# Minibinder mutations against a RimI-like acetylase

The binder covered a mixed surface on the ribosomal protein S18 acetylase RimI-like enzyme from Armatimonas: a strand offering backbone hydrogen bonds and hydrophobic side chains, a neighbouring region rich in arginine, histidine and aromatic residues, and a charged helix. All structures and binding effects described here were computed, and none was measured.

Target sequence: MTIRDARPDEAGRIYAITRSAFLEYASDVPPPSALFETEAEVVKELAAGNHHALLAERDGKALGCVRYELDRRGLHFFRLAVLPSARRQGVAKALLARLEEVGRAHEKSRLWCHVRPKVSRNVALYESVGYALNGEDVMVRNGFVIPVGVMEKWL

Starting binder, 86 residues: QSLEEDVRELKKYLSTFKAIRGYLAARGNKEDVEILEKAIKDLEEILGGKVEELSEEEFRELFDKFEFVLEKILRRHPKIVVDKEN

Folding the sequences together gives this model.
């Protein structure tokens, strides 16, 4: 398994992996916000350099991806996606470990993400690699305002 | 980008502004509520009109306008985030 930077011209691939990984949750209430993004939005953000992406591959086949941005708050990662066929193979942990390397390379002392309070699929995973739930924000999506947890790891 | 995608993007701004307005109104933020109400009215008038007659350049100008409003509001309210969950 290899983890690498996705090129901006791979935005369509990042979109497709993300959508495929989140489709099984389409019946959540509300559904994951990843299912409402468009390929054009992903292309725009990657091409502009506002977002970056990591890609997990084996033998040229995608296993998963994650997107991130860097600012004075640290490294913010989002839409960590592992294809259903690639689960339970350490793909998410490998992507998170690479995000730490990226954060250190850019002199960031904090990695963080948002999680939904009532969906605990990844909270235990993040805790296992040193993240802690610390704080709450308000997320606006599809006309709704929902509370979201902030999980963070200090390097 | 297709007309369908452009209309969807405008509707996304509309639903986002309505949600933020409700949240801020409940907290007594009169100034930002007024800003959002003006943007909502503009969006409703545009979406209620002949959107198929707008050019790609006209859509781009509208996106810039509403993105400016959104960025202004989000900068003033750092706890409000849009569409970036895991």
């Amino acid at each position: 398994m290899t983890i690498r930077d996705a090129r901006p011209d791979e935005a369509g691939r990042i979109y497709a992996i993300t959508r495929s990984a989140f489709l099984e949750y389409a019946s959540d209430v509300p559904p994951p916000s990843a299912l409402f993004e468009t390929e054009a939005e992903v292309v725009k953000e990657l091409a502009a350099g506002n977002h970056h992406a990591l890609l997990a591959e084996r033998d040229g086949k995608a296993l998963g991806c994650v997107r991130y941005e860097l600012d004075r708050r640290g490294l913010h990662f989002f839409r960590l996606a592992v294809l259903p066929s690639a689960r339970r193979q350490g793909v998410a942990k490998a992507l998170l470990a690479r995000l730490e390397e990226v954060g250190r390379a850019h002199e960031k002392s904090r990695l963080w993400c948002h999680v939904r309070p009532k969906v605990s699929r990844n909270v235990a995973l993040y805790e296992s690699v040193g993240y802690a739930l610390n704080g709450e924000d308000v997320m606006v999506r599809n006309g709704f305002v929902i509370p979201v947890g902030v999980m963070e790891k200090w390097l | 980008q297709s007309l369908e995608e452009d209309v969807r993007e405008l509707k996304k701004y509309l639903s986002t502004f309505k949600a933020i307005r409700g949240y801020l109104a409940a907290r007594g933020n009169k100034e930002d509520v007024e800003i959002l109400e003006k943007a909502i009215k503009d969006l409703e008038e545009i979406l209620g009109g002949k959107v198929e007659e707008l050019s790609e350049e006209e859509f781009r100008e509208l996106f810039d306008k509403f993105e400016f409003v959104l960025e202004k509001i989000l900068r003033r309210h750092p706890k409000i985030v849009v569409d970036k969950e895991n």

In the starting model, the binder's first helix lay against the target, its short strand paired with target V138 and V140, and its C-terminal tail reached toward target R79, H114 and R116. Each mutant was compared with the baseline, the best design up to that point.

## 1. K12→R

Predicted binding remained comparable after K12→R, and the baseline stayed. In the binder's first helix, lysine and arginine each formed a salt bridge with target E41, suggesting that either positive side chain could serve.

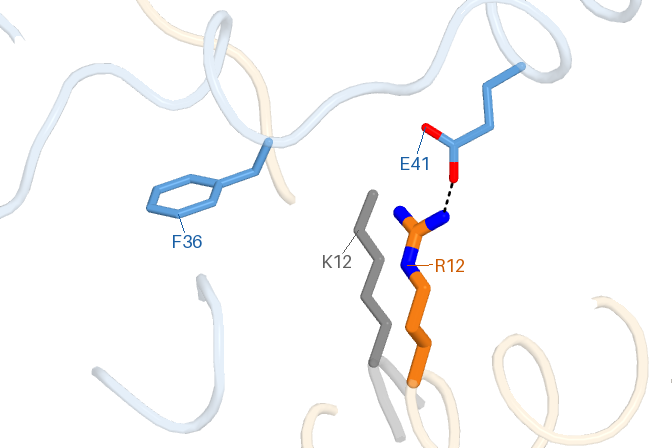
K12→R near target F36 and E41, with the old side chain gray, the new one orange and target residues blue. Here and below, any dashes link polar atoms that lie close in one sampled model; the text follows the consensus of the predictions, so the two can differ.

## 2. S15→V

The computed effect of S15→V on binding was neutral, so serine was retained. This first-helix serine only brushed target N142 and G143. Valine settled against N142, but hydrophobic contact with a polar residue probably offered little.

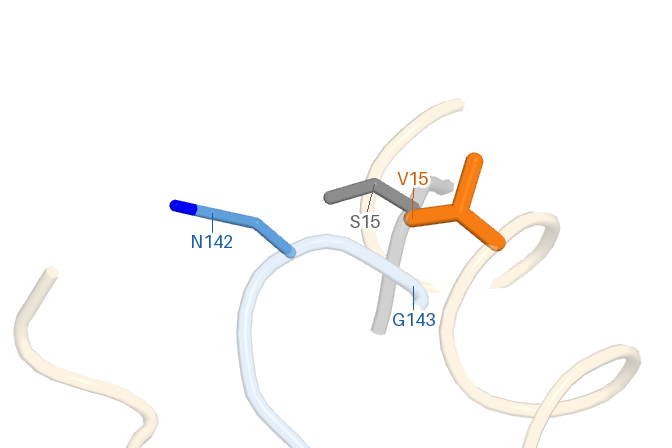
S15→V beside target N142 and G143.

## 3. V81→A

The V81→A mutant was expected to bind far more tightly, and it became the baseline. Valine, in the binder's strand, had touched target H114 and M139. Alanine gave up H114 but kept M139 and the backbone hydrogen bonds to target V138 and V140. Meanwhile, binder I80 gained packing against target V138, and binder D83 and E85 gained hydrogen bonds to target S33. The smaller side chain may have let the strand and tail seat more closely.

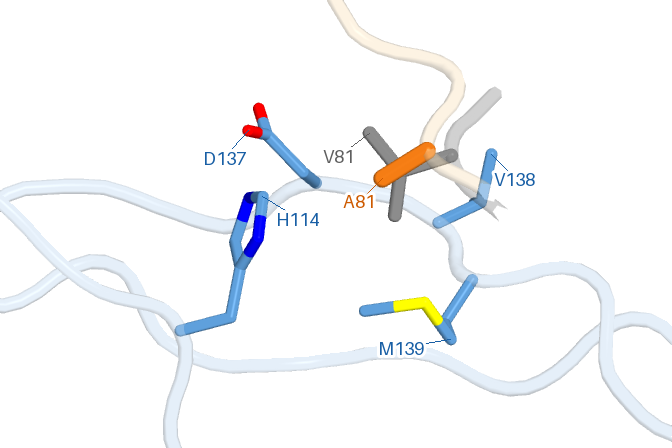
V81→A with target H114, D137, V138 and M139.

## 4. K84→S

Modelled binding deteriorated after K84→S, which was dropped. The tail lysine had formed a salt bridge with target E69 and lain against target H76 and F78. Serine traded these for a hydrogen bond to target H114, while binder D83 lost backbone bonds to target S33 and V140. Lysine's long hydrocarbon stem and charged tip apparently suited this aromatic and acidic patch.

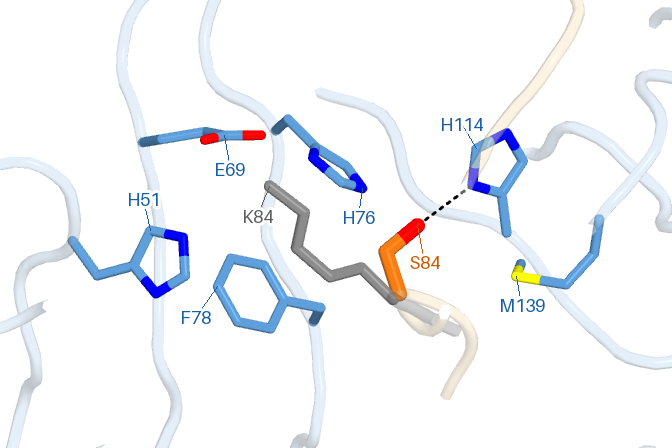
K84→S among target E69, H76, F78 and H114.

## 5. E85→I

The predicted effect of E85→I on binding was strongly negative, and glutamate stayed. This tail residue had hydrogen-bonded to target S33 and formed a salt bridge with target R141. Isoleucine instead met target V115, M139 and V148, and binder N86 lost its bond to the backbone of target L80. Hydrophobic packing seemed a poor substitute for the polar network.

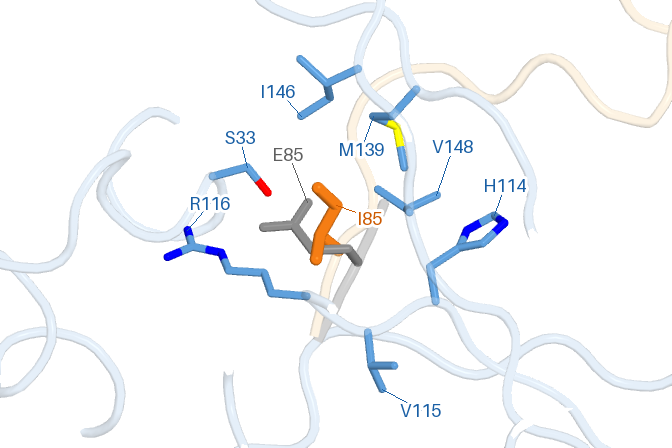
E85→I with target S33, V115, M139 and V148.

## 6. A81→S

The A81→S mutant was expected to bind more weakly and was set aside. Serine preserved the strand pairing but lost alanine's contact with target M139. Together with the valine result, this suggested that the position favored a side chain both small and nonpolar.

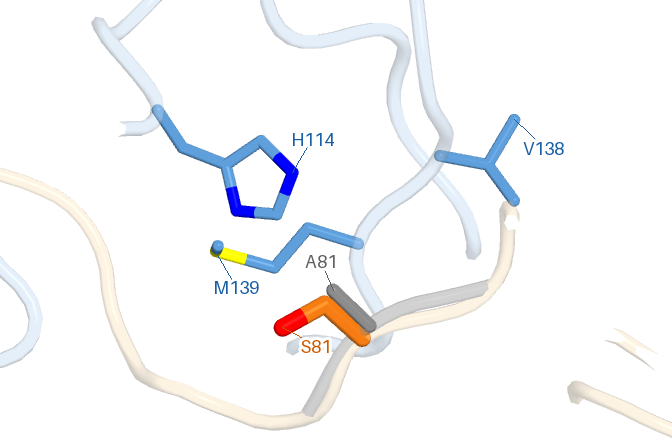
A81→S beside target H114, V138 and M139.

## 7. N86→D

Computed binding improved after N86→D, which joined the baseline. The terminal asparagine had touched target F78 and hydrogen-bonded to target R79, L80, H114, R116 and Y126. Aspartate still bonded to the target's L80, H114 and Y126, but now nestled against its C113, V115 and Y126. Binder E85 also gained a backbone bond to target R79 and packing with target M139 and R141. The negative charge may have suited the arginine-rich surroundings, although aspartate formed no salt bridge.

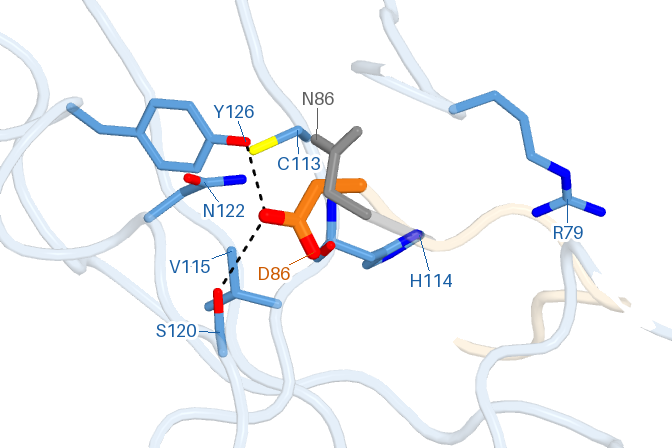
N86→D among target R79, C113, H114, V115 and Y126.

## 8. E85→R

The modelled effect of E85→R on binding was strongly negative, leaving the baseline unchanged. Glutamate's bonds to target S33, R79 and R141 disappeared, arginine lay near the like charge of target R79, and the binder shifted position. Repulsion plausibly compounded the loss of the salt bridge.

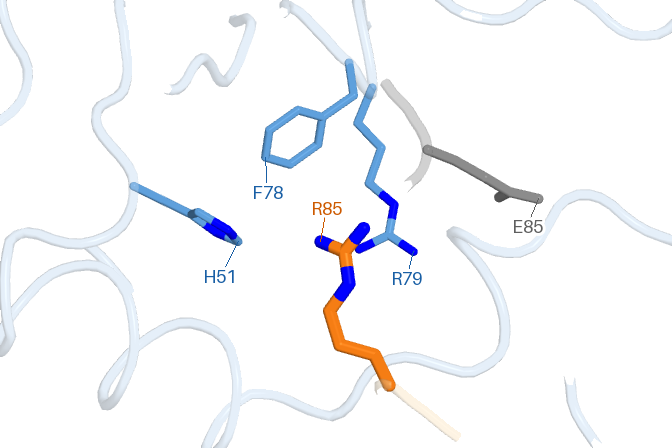
E85→R near target H51, F78 and R79, with the old binder overlaid on the new pose.

## 9. E85→F

The E85→F mutant was expected to bind more weakly and was not kept. Phenylalanine preserved packing with target S33, R116 and M139, perhaps explaining why it cost less than isoleucine or arginine had. Like them, however, it lacked glutamate's hydrogen bonding to target S33 and salt bridge to target R141.

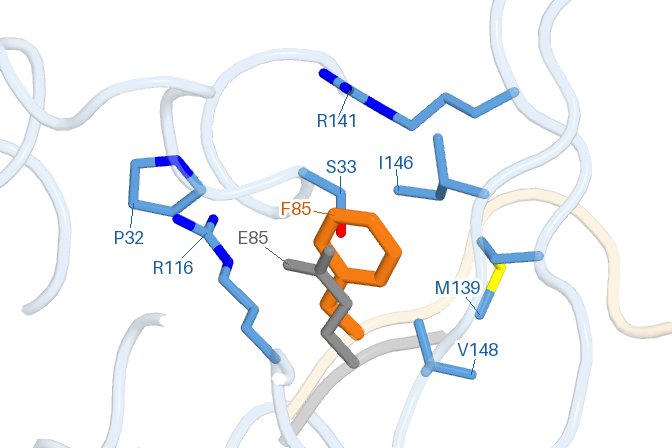
E85→F with target S33, R116, M139 and R141.

## 10. I80→L/D86→S

Predicted binding deteriorated sharply after I80→L/D86→S, and neither mutation was retained. In the binder's strand, leucine kept isoleucine's contact with target V138 and added V140. At the terminus, serine kept bonds to target H114 and Y126, but lost the backbone bond to target L80 and packing with target V115 and Y126. Binder K79 also lost its bond to target E136. A looser tail was a plausible cause, but the effects of the two mutations could not be separated.

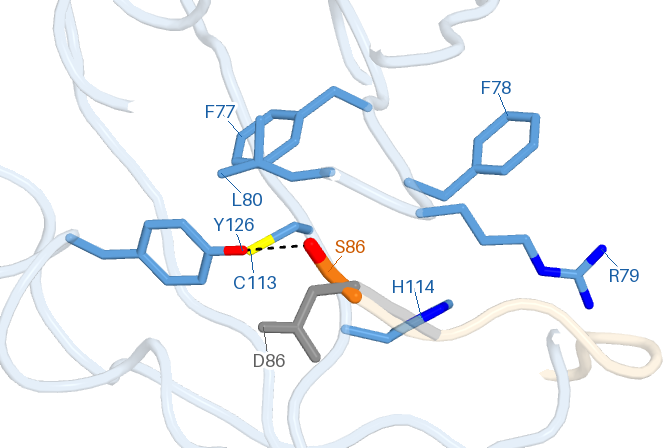
D86→S among target L80, C113, H114 and Y126.

## 11. R8→H/E67→K

The computed effect of R8→H/E67→K on binding was positive, and both entered the baseline. Neither original residue, in the binder's first and third helices respectively, had made steady contact. Histidine merely grazed target T38, and lysine target N50. Elsewhere, binder E9 gained a salt bridge with target K44, while other contacts lapsed, including binder I20 with target V140. The contacts did not clearly explain the gain, and neither mutation could be credited alone.

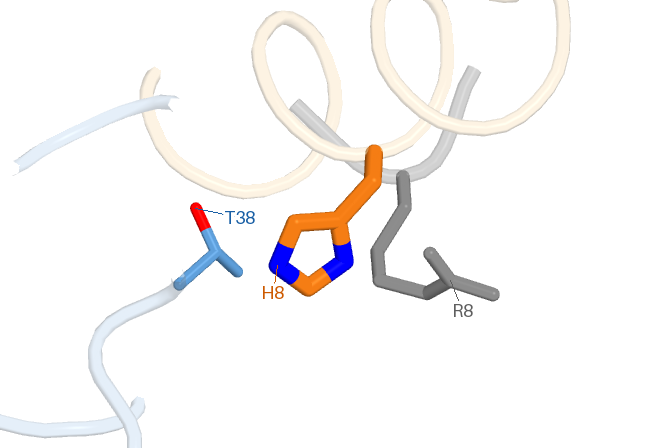
R8→H beside target T38.

## 12. I80→F

The I80→F mutant was expected to bind far more weakly and was discarded. Isoleucine had rested against target V138; with phenylalanine, the binder could not be placed reliably. The ring may have been too bulky beside the paired strands, though there were no dependable contacts to confirm this.

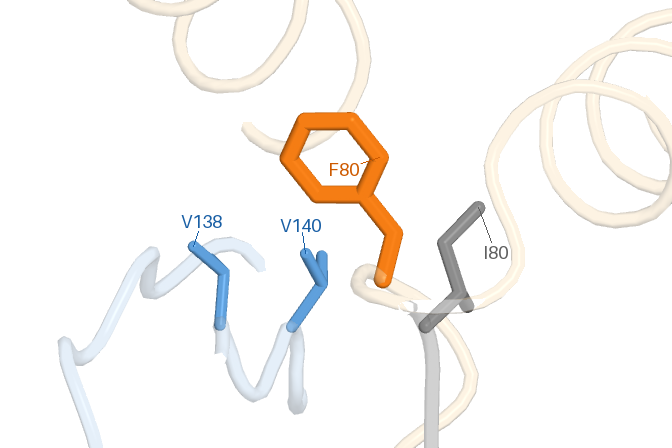
I80→F with target V138 and V140.

## 13. V82→M

Modelled binding deteriorated after V82→M, so valine remained. At this strand position, both side chains only skimmed target M139 and V140. However, neighbouring binder D83 lost its backbone bonds to target S33 and V140, despite gaining a different bond to S33. Replacing a β-branched residue, which favors strand geometry, may have loosened the end of the pairing.

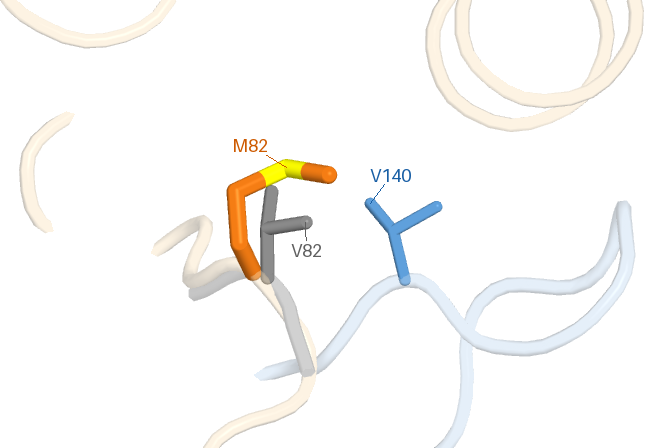
V82→M beside target V140.

## 14. K12→I

The predicted effect of K12→I on binding was strongly negative, and lysine stayed. Isoleucine lost the salt bridge to target E41 and found no lasting contact of its own. Gains elsewhere, such as binder I20 against target V140, did not compensate. Since arginine had been tolerated, a long, positive side chain appeared to be what mattered.

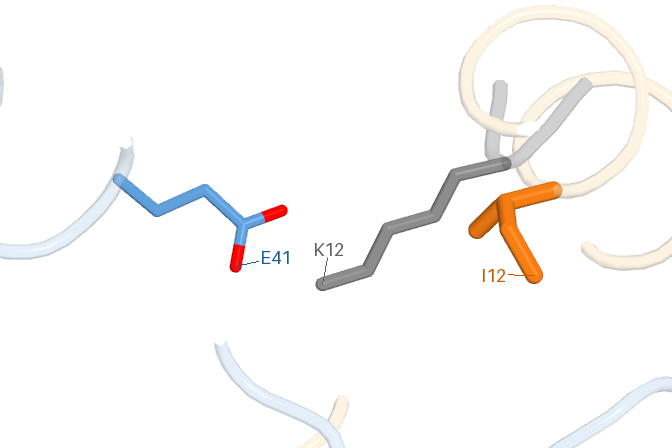
K12→I near target E41.

## 15. I80→V

The I80→V mutant was expected to bind about as tightly as the baseline, which was retained. Both β-branched side chains leaned against target V138, so isoleucine's extra carbon apparently added little.

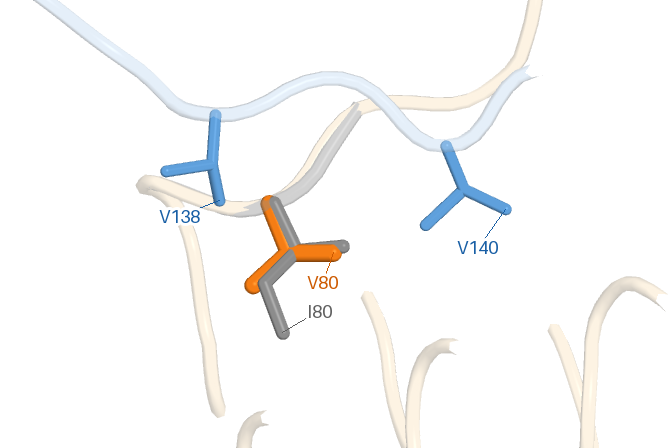
I80→V beside target V138 and V140.

## What the target favored

The best design carried R8→H/E67→K/V81→A/N86→D. It was predicted to bind far better than the starting binder, and its interface was modelled with confidence.

Final binder: QSLEEDVHELKKYLSTFKAIRGYLAARGNKEDVEILEKAIKDLEEILGGKVEELSEEEFRELFDKFKFVLEKILRRHPKIAVDKED

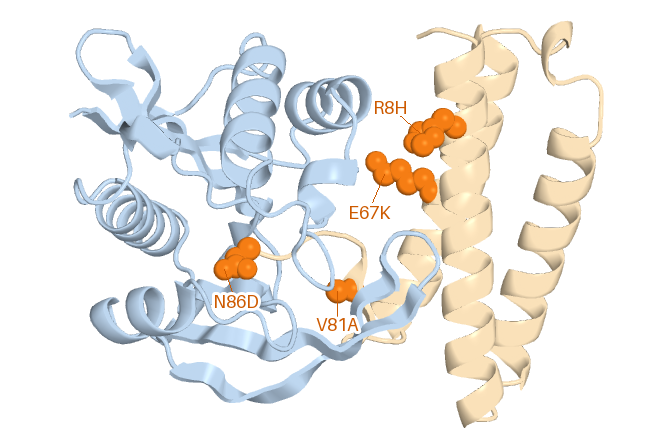
The final complex, with the target pale blue, the binder pale orange and side chains differing from the start shown as orange spheres.

The predictions favored a binder strand paired with target V138 and V140, carrying a modest aliphatic side chain (isoleucine or valine) at position 80, alanine at 81 and valine at 82. In the tail, they favored lysine at 84 for target E69 and its aromatic neighbours, glutamate at 85 for target S33 and R141, and aspartate at 86, which finally hydrogen-bonded to target H114, N122 and Y126. In the first helix, they favored lysine or arginine at 12, opposite target E41. Binder H8 and K67 were supported only as a pair, and binder A19 and Y23 supplied packing that was never tested by mutation.

The predictions argued against removing the charges at binder positions 12 and 84, placing hydrophobic or positive residues at 85, making 81 larger or polar, and introducing phenylalanine at 80 or methionine at 82.